Side-chain preferences of a nanobody designed against an HxlR-like protein

The target is an HxlR-like helix-turn-helix protein from Pseudomonadota, with the sequence: MLQGRWKLPILFRLYADTTLRTLELKRSLAGISQKMLTQHLRELQADGLIHRMELPGTVRGVAYALTEMGQGLVPVLTSAREFSIRFAAKHATVTRSARSEAGSRQHR

The starting binder is a nanobody, numbered sequentially along its chain: DVQLQASGGGSVQAGGSLRLSCVASQNIESFIDIGWYRQVPGSQRERVALIAYSDPRYAGSVEGRFTISRDNAKNSIYLQMNNLKPEDSAVYYCRAVKNGIYWGQGTQVTVSS

Predicted structure:
């Protein structure tokens, strides 16, 4: 359902900061390309999780905010993330020795 | 849900240092972000510094002088404030984002010339 490396980070930033312009989002997501940001924003909008709005007084000024569905989803994702963090030590203990799978277990 | 307790404010002369602390009632590793805001009477609260699950971020006016840090074992964040200026005088608030937005009570920082 939430596919793509950047969908969760985008949703989290919009939850924390309410409304963000595209450039503000790009700056808050270190390492994202413009192409990847645009693609993920289109997918999240198509999923009904964010909506795009044009800002008054600016040419091509656009911003994004969570929909009601997106607002409801983020606390669920936060709970899932907390669960993953809390039990990461248990999973690391039972899996084979560290093969450097760092990206799947924690956020840094 | 999340309780935040800020402390460490006080009065110092310009050029001095202070260290603020904020203790959360829950493990902070899972938070979307946590950080510091400040408010001068008659103004909106402004962001000073925050930690997301990426790098720390600072307001331009404090960059190079303030350092935010985190201690997950103590459910705490800190703001080391060096080379303080009179314009840094404000009430400082700790803010956290998890399944909602949570604010601590403020701690007063006063910097005299």
């Amino acid at each position: 359902m939430l596919q793509g490396r950047w969908k969760l980070p985008i949703l989290f930033r919009l939850y924390a900061d309410t409304t963000l312009r595209t450039l503000e989002l790009k700056r808050s997501l270190a390492g994202i390309s413009q192409k990847m940001l645009t693609q993920h924003l289109r997918e999240l909008q198509a999923d009904g999780l964010i909506h795009r709005m044009e800002l008054p007084g600016t040419v091509r000024g656009v911003a994004y905010a969570l929909t009601e569905m997106g607002q409801g989803l983020v606390p669920v994702l936060t709970s899932a993330r907390e669960f993953s963090i809390r039990f990461a030590a248990k999973h690391a203990t039972v899996t084979r020795s560290a093969r450097s799978e760092a990206g799947s277990r924690q956020h840094r | 849900d999340v309780q935040l307790q800020a402390s460490g404010g006080g009065s110092v002369q310009a050029g001095g240092s202070l260290r603020l602390s904020c203790v959360a009632s829950q493990n902070i590793e899972s938070f979307i972000d946590i950080g510091w805001y400040r408010q001068v009477p008659g103004s909106q609260r402004e962001r000073v510094a925050l930690i997301a699950y990426s790098d720390p971020r600072y307001a331009g006016s404090v960059e190079g002088r303030f350092t935010i840090s985190r201690d997950n074992a103590k459910n705490s964040i800190y703001l080391q404030m060096n080379n303080l200026k009179p314009e840094d005088s404000a009430v400082y608030y700790c803010r956290a984002v998890k399944n909602g937005i949570y604010w601590g009570q403020g701690t007063q920082v006063t910097v005299s010339s």

All structures and binding effects described here are predicted by computation, and none is measured in the laboratory.

The first variant carries V97L and K98L in the binder's CDR3, and the predicted verdict is a large loss against the starting design. V97 rests against target Y15 and A16, whereas the longer leucine meets F12 and Y15. K98 forms a salt bridge with target E82 and both packs against T78 and makes a backbone hydrogen bond to it; L98 only packs against E82. Binder F31 also loses its backbone hydrogen bond to target R81. The missing polar contacts are a plausible cause, although the two mutations cannot be separated.

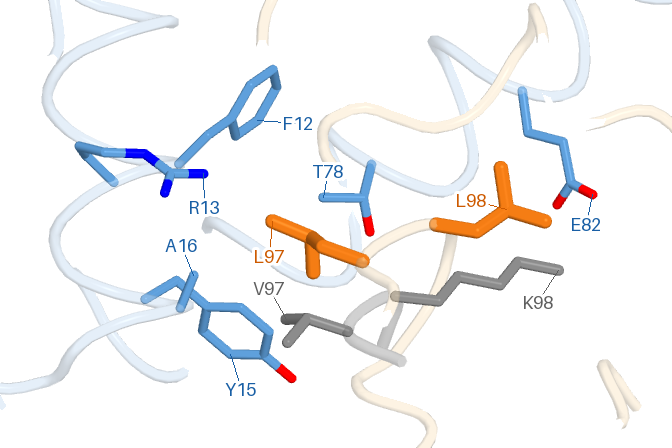
V97L and K98L beside target F12, Y15, A16, T78 and E82, with old side chains in gray, new ones in orange and target residues in blue. In every panel, a dashed line is a polar contact in that particular model; the discussion ignores those that don't recur across predictions.

Grafting S30N in CDR1 and R57E in CDR2 onto the starting design greatly loosens its predicted grip. S30 makes a backbone hydrogen bond to target R81 and lies against E82, while R57 packs against target S28 and hydrogen-bonds to its backbone. Glutamate reverses the charge and cannot donate a hydrogen bond as arginine does, which may matter, but the variant cannot be placed reliably on the target, so its contacts are unknown.

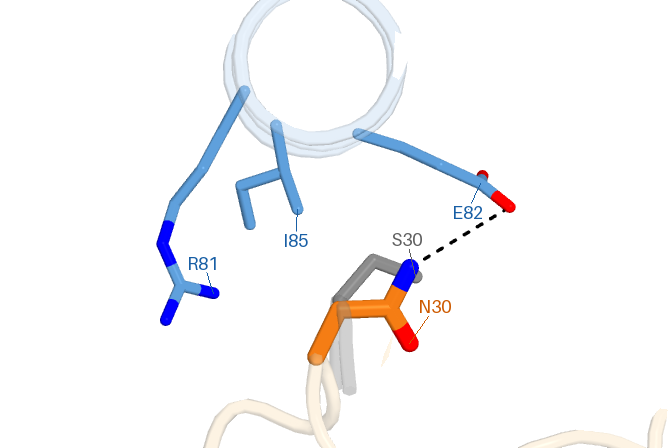
S30N near target R81, E82 and I85.

According to the prediction, the CDR1 variant with S30G and D33E binds far worse than the starting design. No dependable binding geometry emerges. D33 normally forms a salt bridge with target R13 while lying near the like-charged D17, so a longer acid might upset the balance of attraction and repulsion. Glycine at position 30 could also make the loop too flexible where it meets target R81.

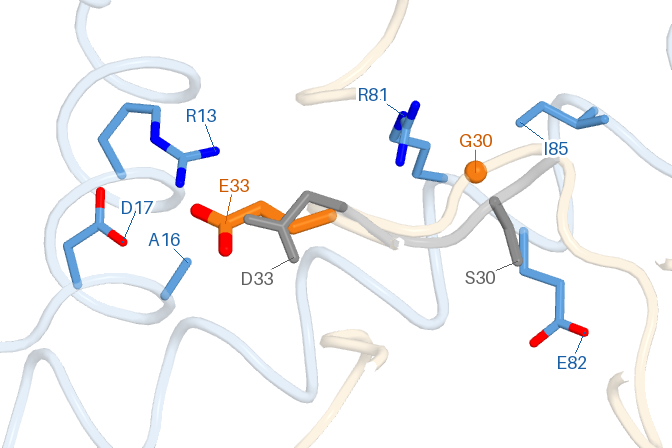
D33E and S30G laid onto the earlier design's pose, with target R13, D17, R81 and E82.

Swap in S30L and R57T, and the nanobody ends up a weaker predicted binder than the starting design. L30 packs against target E82 and I85 but lacks the backbone hydrogen bond to R81. T57 touches target S28 and A30, without arginine's bond to the S28 backbone. Elsewhere, binder R95 approaches the like-charged target R13. Both mutated sites trade a hydrogen bond for packing, apparently at a net cost.

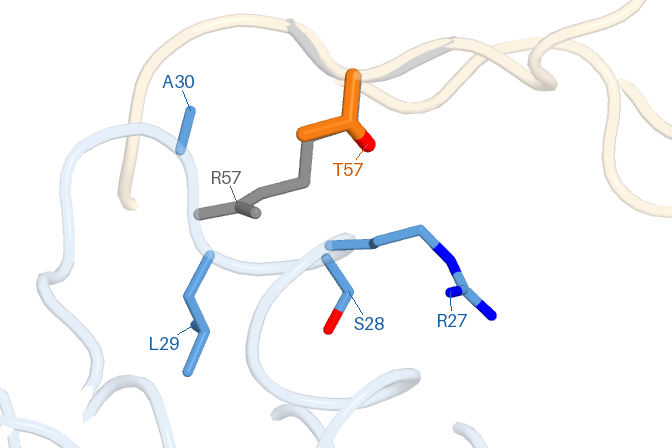
R57T beside target R27, S28, L29 and A30, with the old binder laid onto the new pose.

In silico, the affinity of the variant with I32F, Y53R and K98I, one mutation in each CDR, falls far below that of the starting design. Originally I32 sits against target F12 and Y15, and Y53 against target P9 and F12. The variant has no trustworthy pose. Crowding at position 32, a charge beside a nonpolar patch and removal of the salt bridge from K98 to target E82 are all possible reasons.

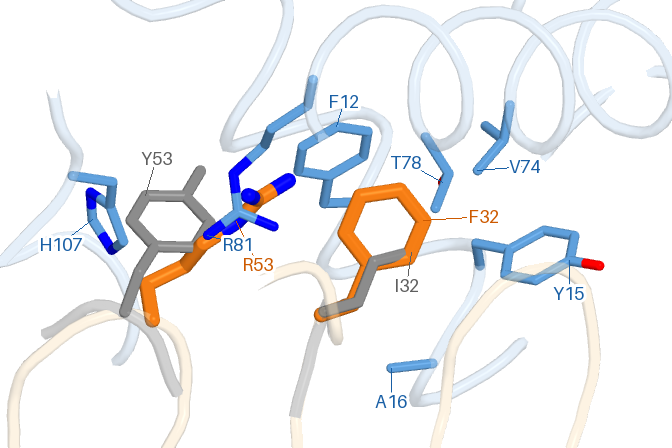
I32F and Y53R laid onto the earlier design's pose, with target F12, Y15, T78 and R81.

Where S54K and D55N are made in CDR2, predicted affinity drops sharply from that of the starting design. S54 only grazes target R108, and D55 has no consistent partner, yet the variant finds no reliable placement. The contacts do not explain this, though the loop does become more positive near a target arginine.

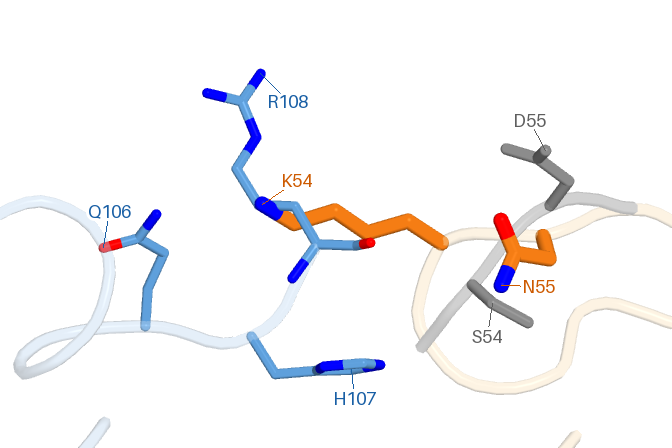
D55N and S54K laid onto the earlier design's pose, with target Q106, H107 and R108.

For D33S in CDR1 with R95K and I101V in CDR3, the computed verdict is a large loss against the starting design. Serine cannot keep the salt bridge from D33 to target R13, and lysine may not reproduce the hydrogen bond from R95 to the backbone of target A16. I101 has only marginal contact with target Y15 and A16, making it a less obvious suspect, but the variant's arrangement is too uncertain to settle the matter.

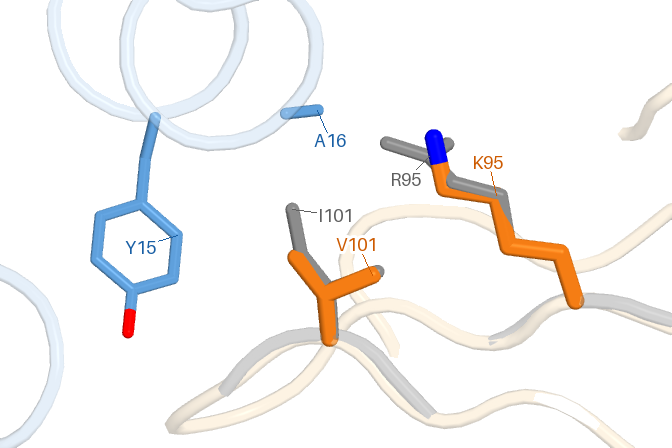
R95K and I101V laid onto the earlier design's pose, with target Y15 and A16.

Grafting A52L, Y53T and R57L onto CDR2 of the starting design loosens its modelled grip. Like the alanine it replaces, L52 hardly reaches the target. T53 gives up the tyrosine's packing against target P9 and F12, and L57 merely brushes target R27 and S28, with no hydrogen bond. Binder I32 also loses its packing against target Y15. The loop thus seems to surrender useful contacts and gain little in return.

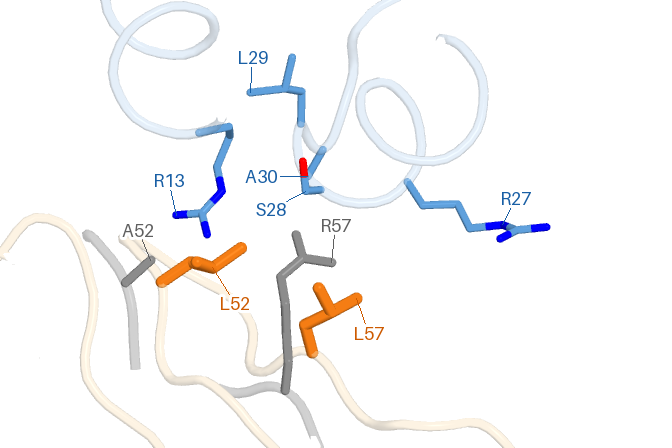
R57L and A52L near target R13, R27 and S28.

According to the prediction, the CDR3 variant with G100T and I101L binds far worse than the starting design. G100 makes a backbone hydrogen bond to target Y15, while I101 is peripheral. Glycine permits close approaches and backbone angles that a branched threonine resists, which could account for the loss, although there is no credible pose to check this against.

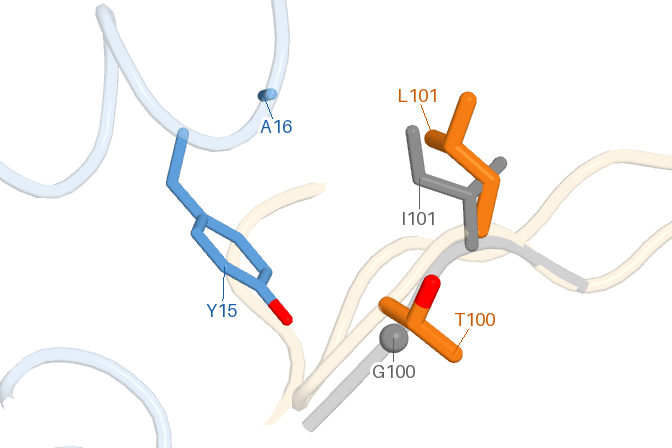
I101L and G100T laid onto the earlier design's pose, with target Y15 and A16.

Swap in S30A and Y53F, and the nanobody ends up a stronger predicted binder than the starting design. A30 keeps the backbone hydrogen bond to target R81 and the packing against E82, so neither needs the serine hydroxyl. F53 stays against target F12 and now touches R81 in place of P9. Shedding two hydroxyls may make these side chains cheaper to bury, enough to outweigh the loss of binder F31's bond to R81 and of binder K98's packing against target T78. Neither mutation can be credited alone, and both are carried forward in the best design so far.

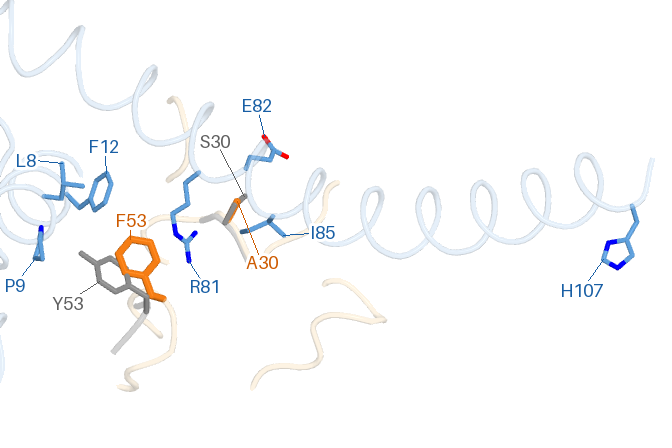
S30A and Y53F with target P9, F12, R81 and E82.

In silico, the affinity of the variant with A30N and F53L declines steeply relative to the best design so far. Asparagine puts a larger, polar group where A30 meets target R81 and E82, and leucine removes the ring lying against target F12 and R81. No reliable complex is obtained. The earlier variant containing N30 fared the same way, which casts some suspicion on the asparagine.

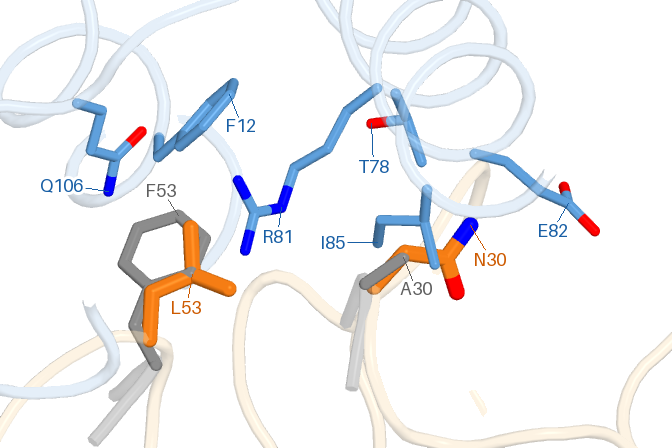
A30N and F53L with target F12, R81, E82 and I85.

Where E29D in CDR1 is made together with G100A and I101A in CDR3, predicted affinity falls far below that of the best design so far. D29 retains the backbone hydrogen bond that E29 makes to target R81 in that design, but the shorter side chain no longer packs against I85. A100 loses glycine's backbone hydrogen bond to target Y15, and A101 has no lasting contact. Even a methyl group may be unwelcome at position 100, though the other mutations could share the blame.

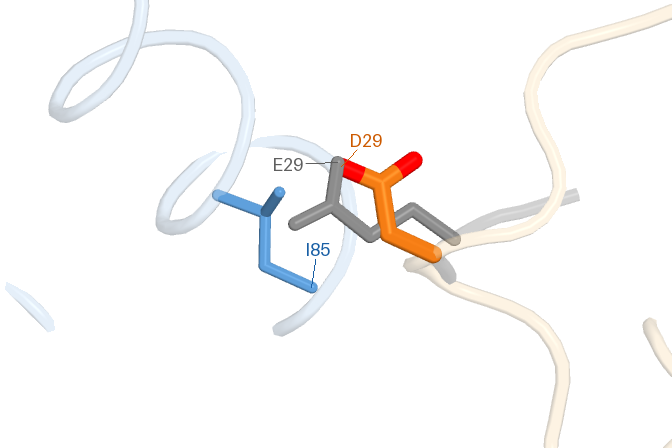
E29D beside target I85.

For R95Y and K98Y in CDR3, the computed verdict is a large loss against the best design so far. R95 hydrogen-bonds to the backbone of target A16, and K98 pairs with target E82. The variant cannot be positioned with confidence, perhaps because two rigid, neutral rings are poor substitutes for these flexible, positive side chains.

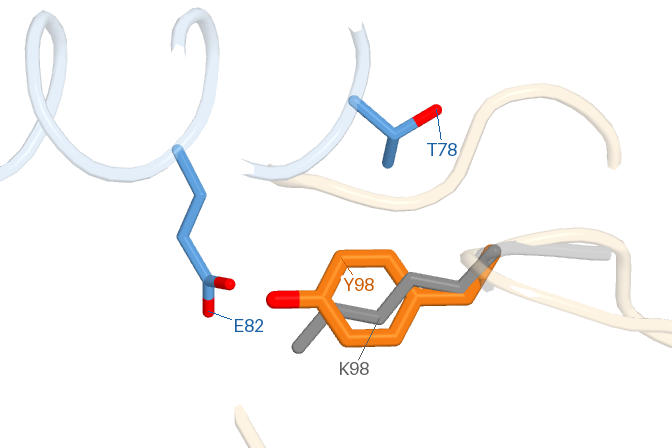
K98Y laid onto the earlier design's pose, with target T78 and E82.

Grafting A30N and V97M onto the best design so far greatly weakens its predicted grip. Once again, a variant with asparagine in the position facing target R81 and E82 has no dependable pose. Methionine may also be too long for the place where V97 meets target Y15 and A16, in keeping with the earlier variant containing L97.

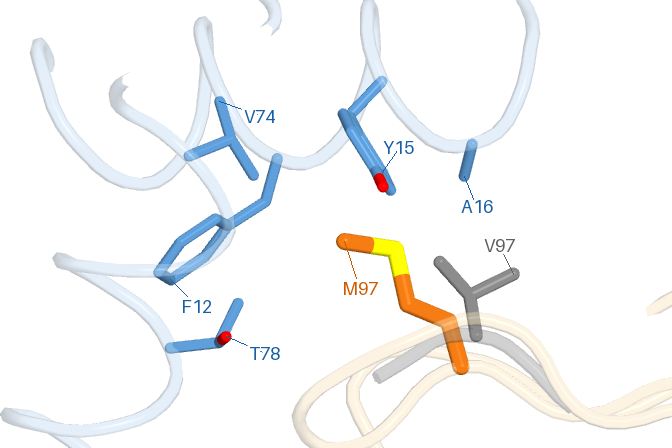
V97M among target F12, Y15, A16, V74 and T78.

According to the prediction, the variant with F53L, K98F and N99R binds better than the best design so far. F98 gives up the lysine's salt bridge but packs against target T78 and E82. R99 keeps the asparagine's backbone hydrogen bond to target Y15, adds packing against P75 and T78, and forms its own salt bridge with E82. The charge pair thus moves one residue along CDR3 while the loop packs more extensively against the target helix, a likely source of the gain, though no mutation is isolated.

In CDR2, L53 still touches target F12 but no longer R81. Leucine is evidently acceptable here, which adds to the suspicion that A30N harmed the earlier variant containing F53L. All three mutations join S30A in the best design so far.

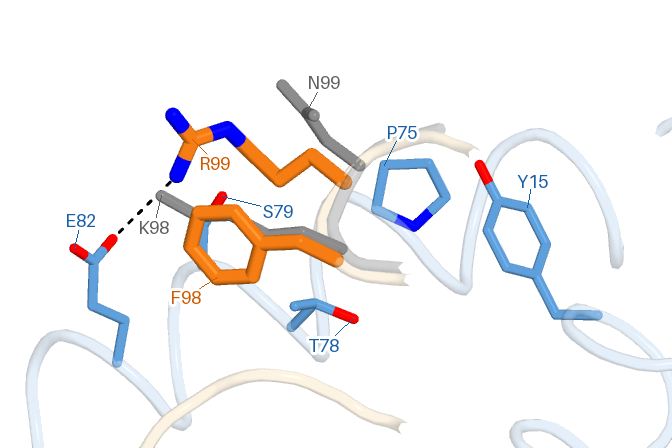
N99R and K98F with target Y15, P75, T78 and E82.

Swap in L53Q, V97Y and R99F, and the nanobody is expected to bind much more weakly than the best design so far. Glutamine brings a polar group to the position facing target F12, tyrosine adds bulk beside target Y15 and A16, and phenylalanine cannot replace the salt bridge from R99 to target E82. Any of these could be responsible, and the modelled complex is too uncertain to distinguish them.

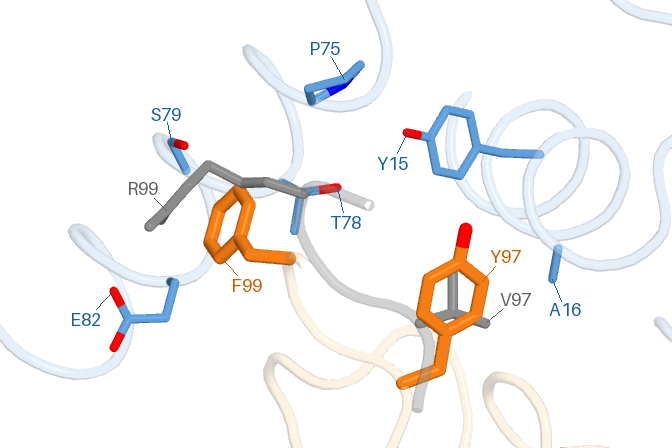
R99F and V97Y with target Y15, A16, P75, T78 and E82.

In silico, the affinity of the variant with D33P and F98Y declines greatly relative to the best design so far. Proline removes the charge that pairs with target R13 and constrains the CDR1 backbone, while tyrosine adds a hydroxyl to the ring lying against target T78 and E82. The proline is chemically the more drastic change, but without a reliable pose its role remains an inference.

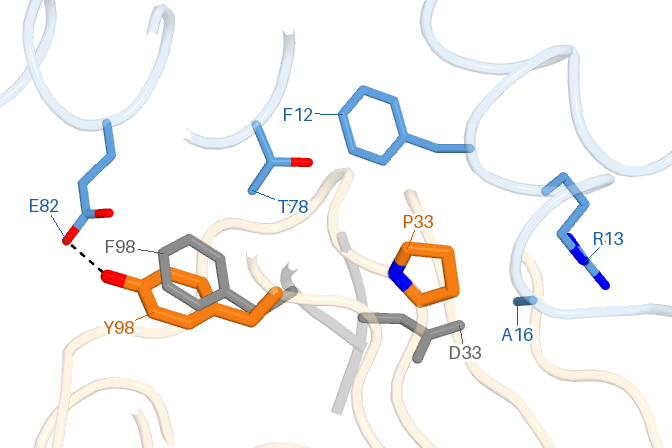
F98Y and D33P with target R13, A16, T78 and E82.

Where E29K and G100P are made, predicted affinity sinks far below that of the best design so far. K29 makes a backbone hydrogen bond to target R81 but loses the glutamate's packing against I85. G100 only skims target Y15 in this background, and P100 does the same, so the contacts explain little. Proline may strain CDR3, or the reversed charge may be unfavorable near target R81.

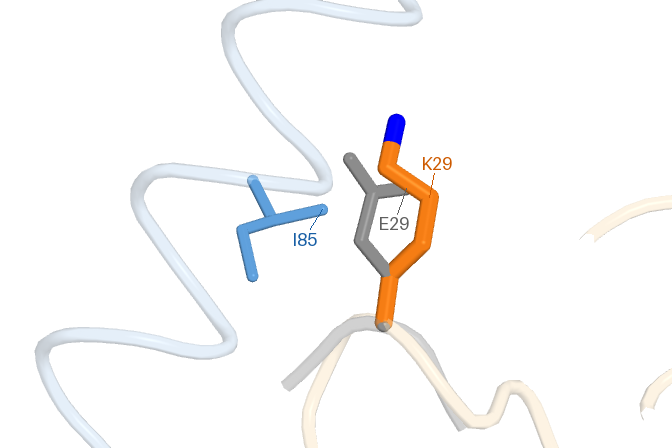
E29K beside target I85.

For F31L and I32V in CDR1 with V97I in CDR3, the computed verdict is a large loss against the best design so far. The mutated residues keep their target partners: position 31 grazes R81, position 32 meets F12, and position 97 meets Y15 and A16. Nearby, however, binder R95 loses its hydrogen bond to the A16 backbone, and binder R99 loses its salt bridge with target E82. Conservative changes in shape may therefore shift the loops enough to break neighboring polar contacts.

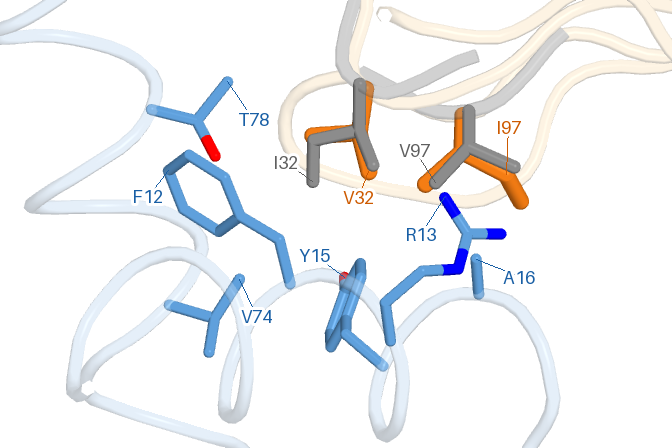
I32V and V97I among target F12, Y15, A16 and T78.

The best design overall carries S30A, Y53L, K98F and N99R relative to the start. It is predicted to bind better than the starting design, with moderate confidence in the modelled interface, and its sequence is: DVQLQASGGGSVQAGGSLRLSCVASQNIEAFIDIGWYRQVPGSQRERVALIALSDPRYAGSVEGRFTISRDNAKNSIYLQMNNLKPEDSAVYYCRAVFRGIYWGQGTQVTVSS

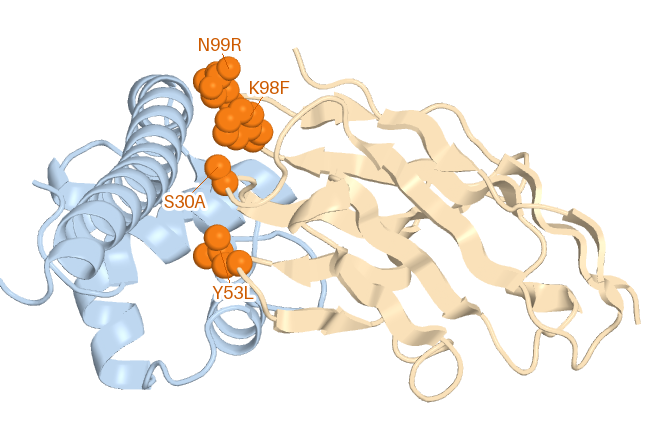
The whole final complex, with the target in pale blue, the binder in pale orange and side chains that differ from the start as orange spheres.

Because every variant combines mutations, the preferences of individual positions are inferred. Against target P75, T78 and E82, the predictions favor close packing together with a positive charge for E82, supplied by binder F98 and R99. Against target F12, Y15 and A16, they favor well-fitted nonpolar side chains: isoleucine at binder position 32, leucine or phenylalanine at 53, and a compact valine at 97. Beside target R81, E82 and I85, they favor a small alanine at binder position 30 next to the original E29. They also favor keeping the salt bridges from binder D33 to target R13 and from the framework residue R47, which is never varied, to target D17, along with the hydrogen bonds from binder R57 and R95 to the target backbone at S28 and A16.

On the binder, the predictions disfavor variants with asparagine at position 30, a strongly polar residue at 53, anything larger than valine at 97, or a replacement for D33, R57, R95 or G100. A nonpolar residue at position 98 appears in a favored design only when R99 takes over the salt bridge, so added packing there is best pursued while keeping a charged partner for target E82.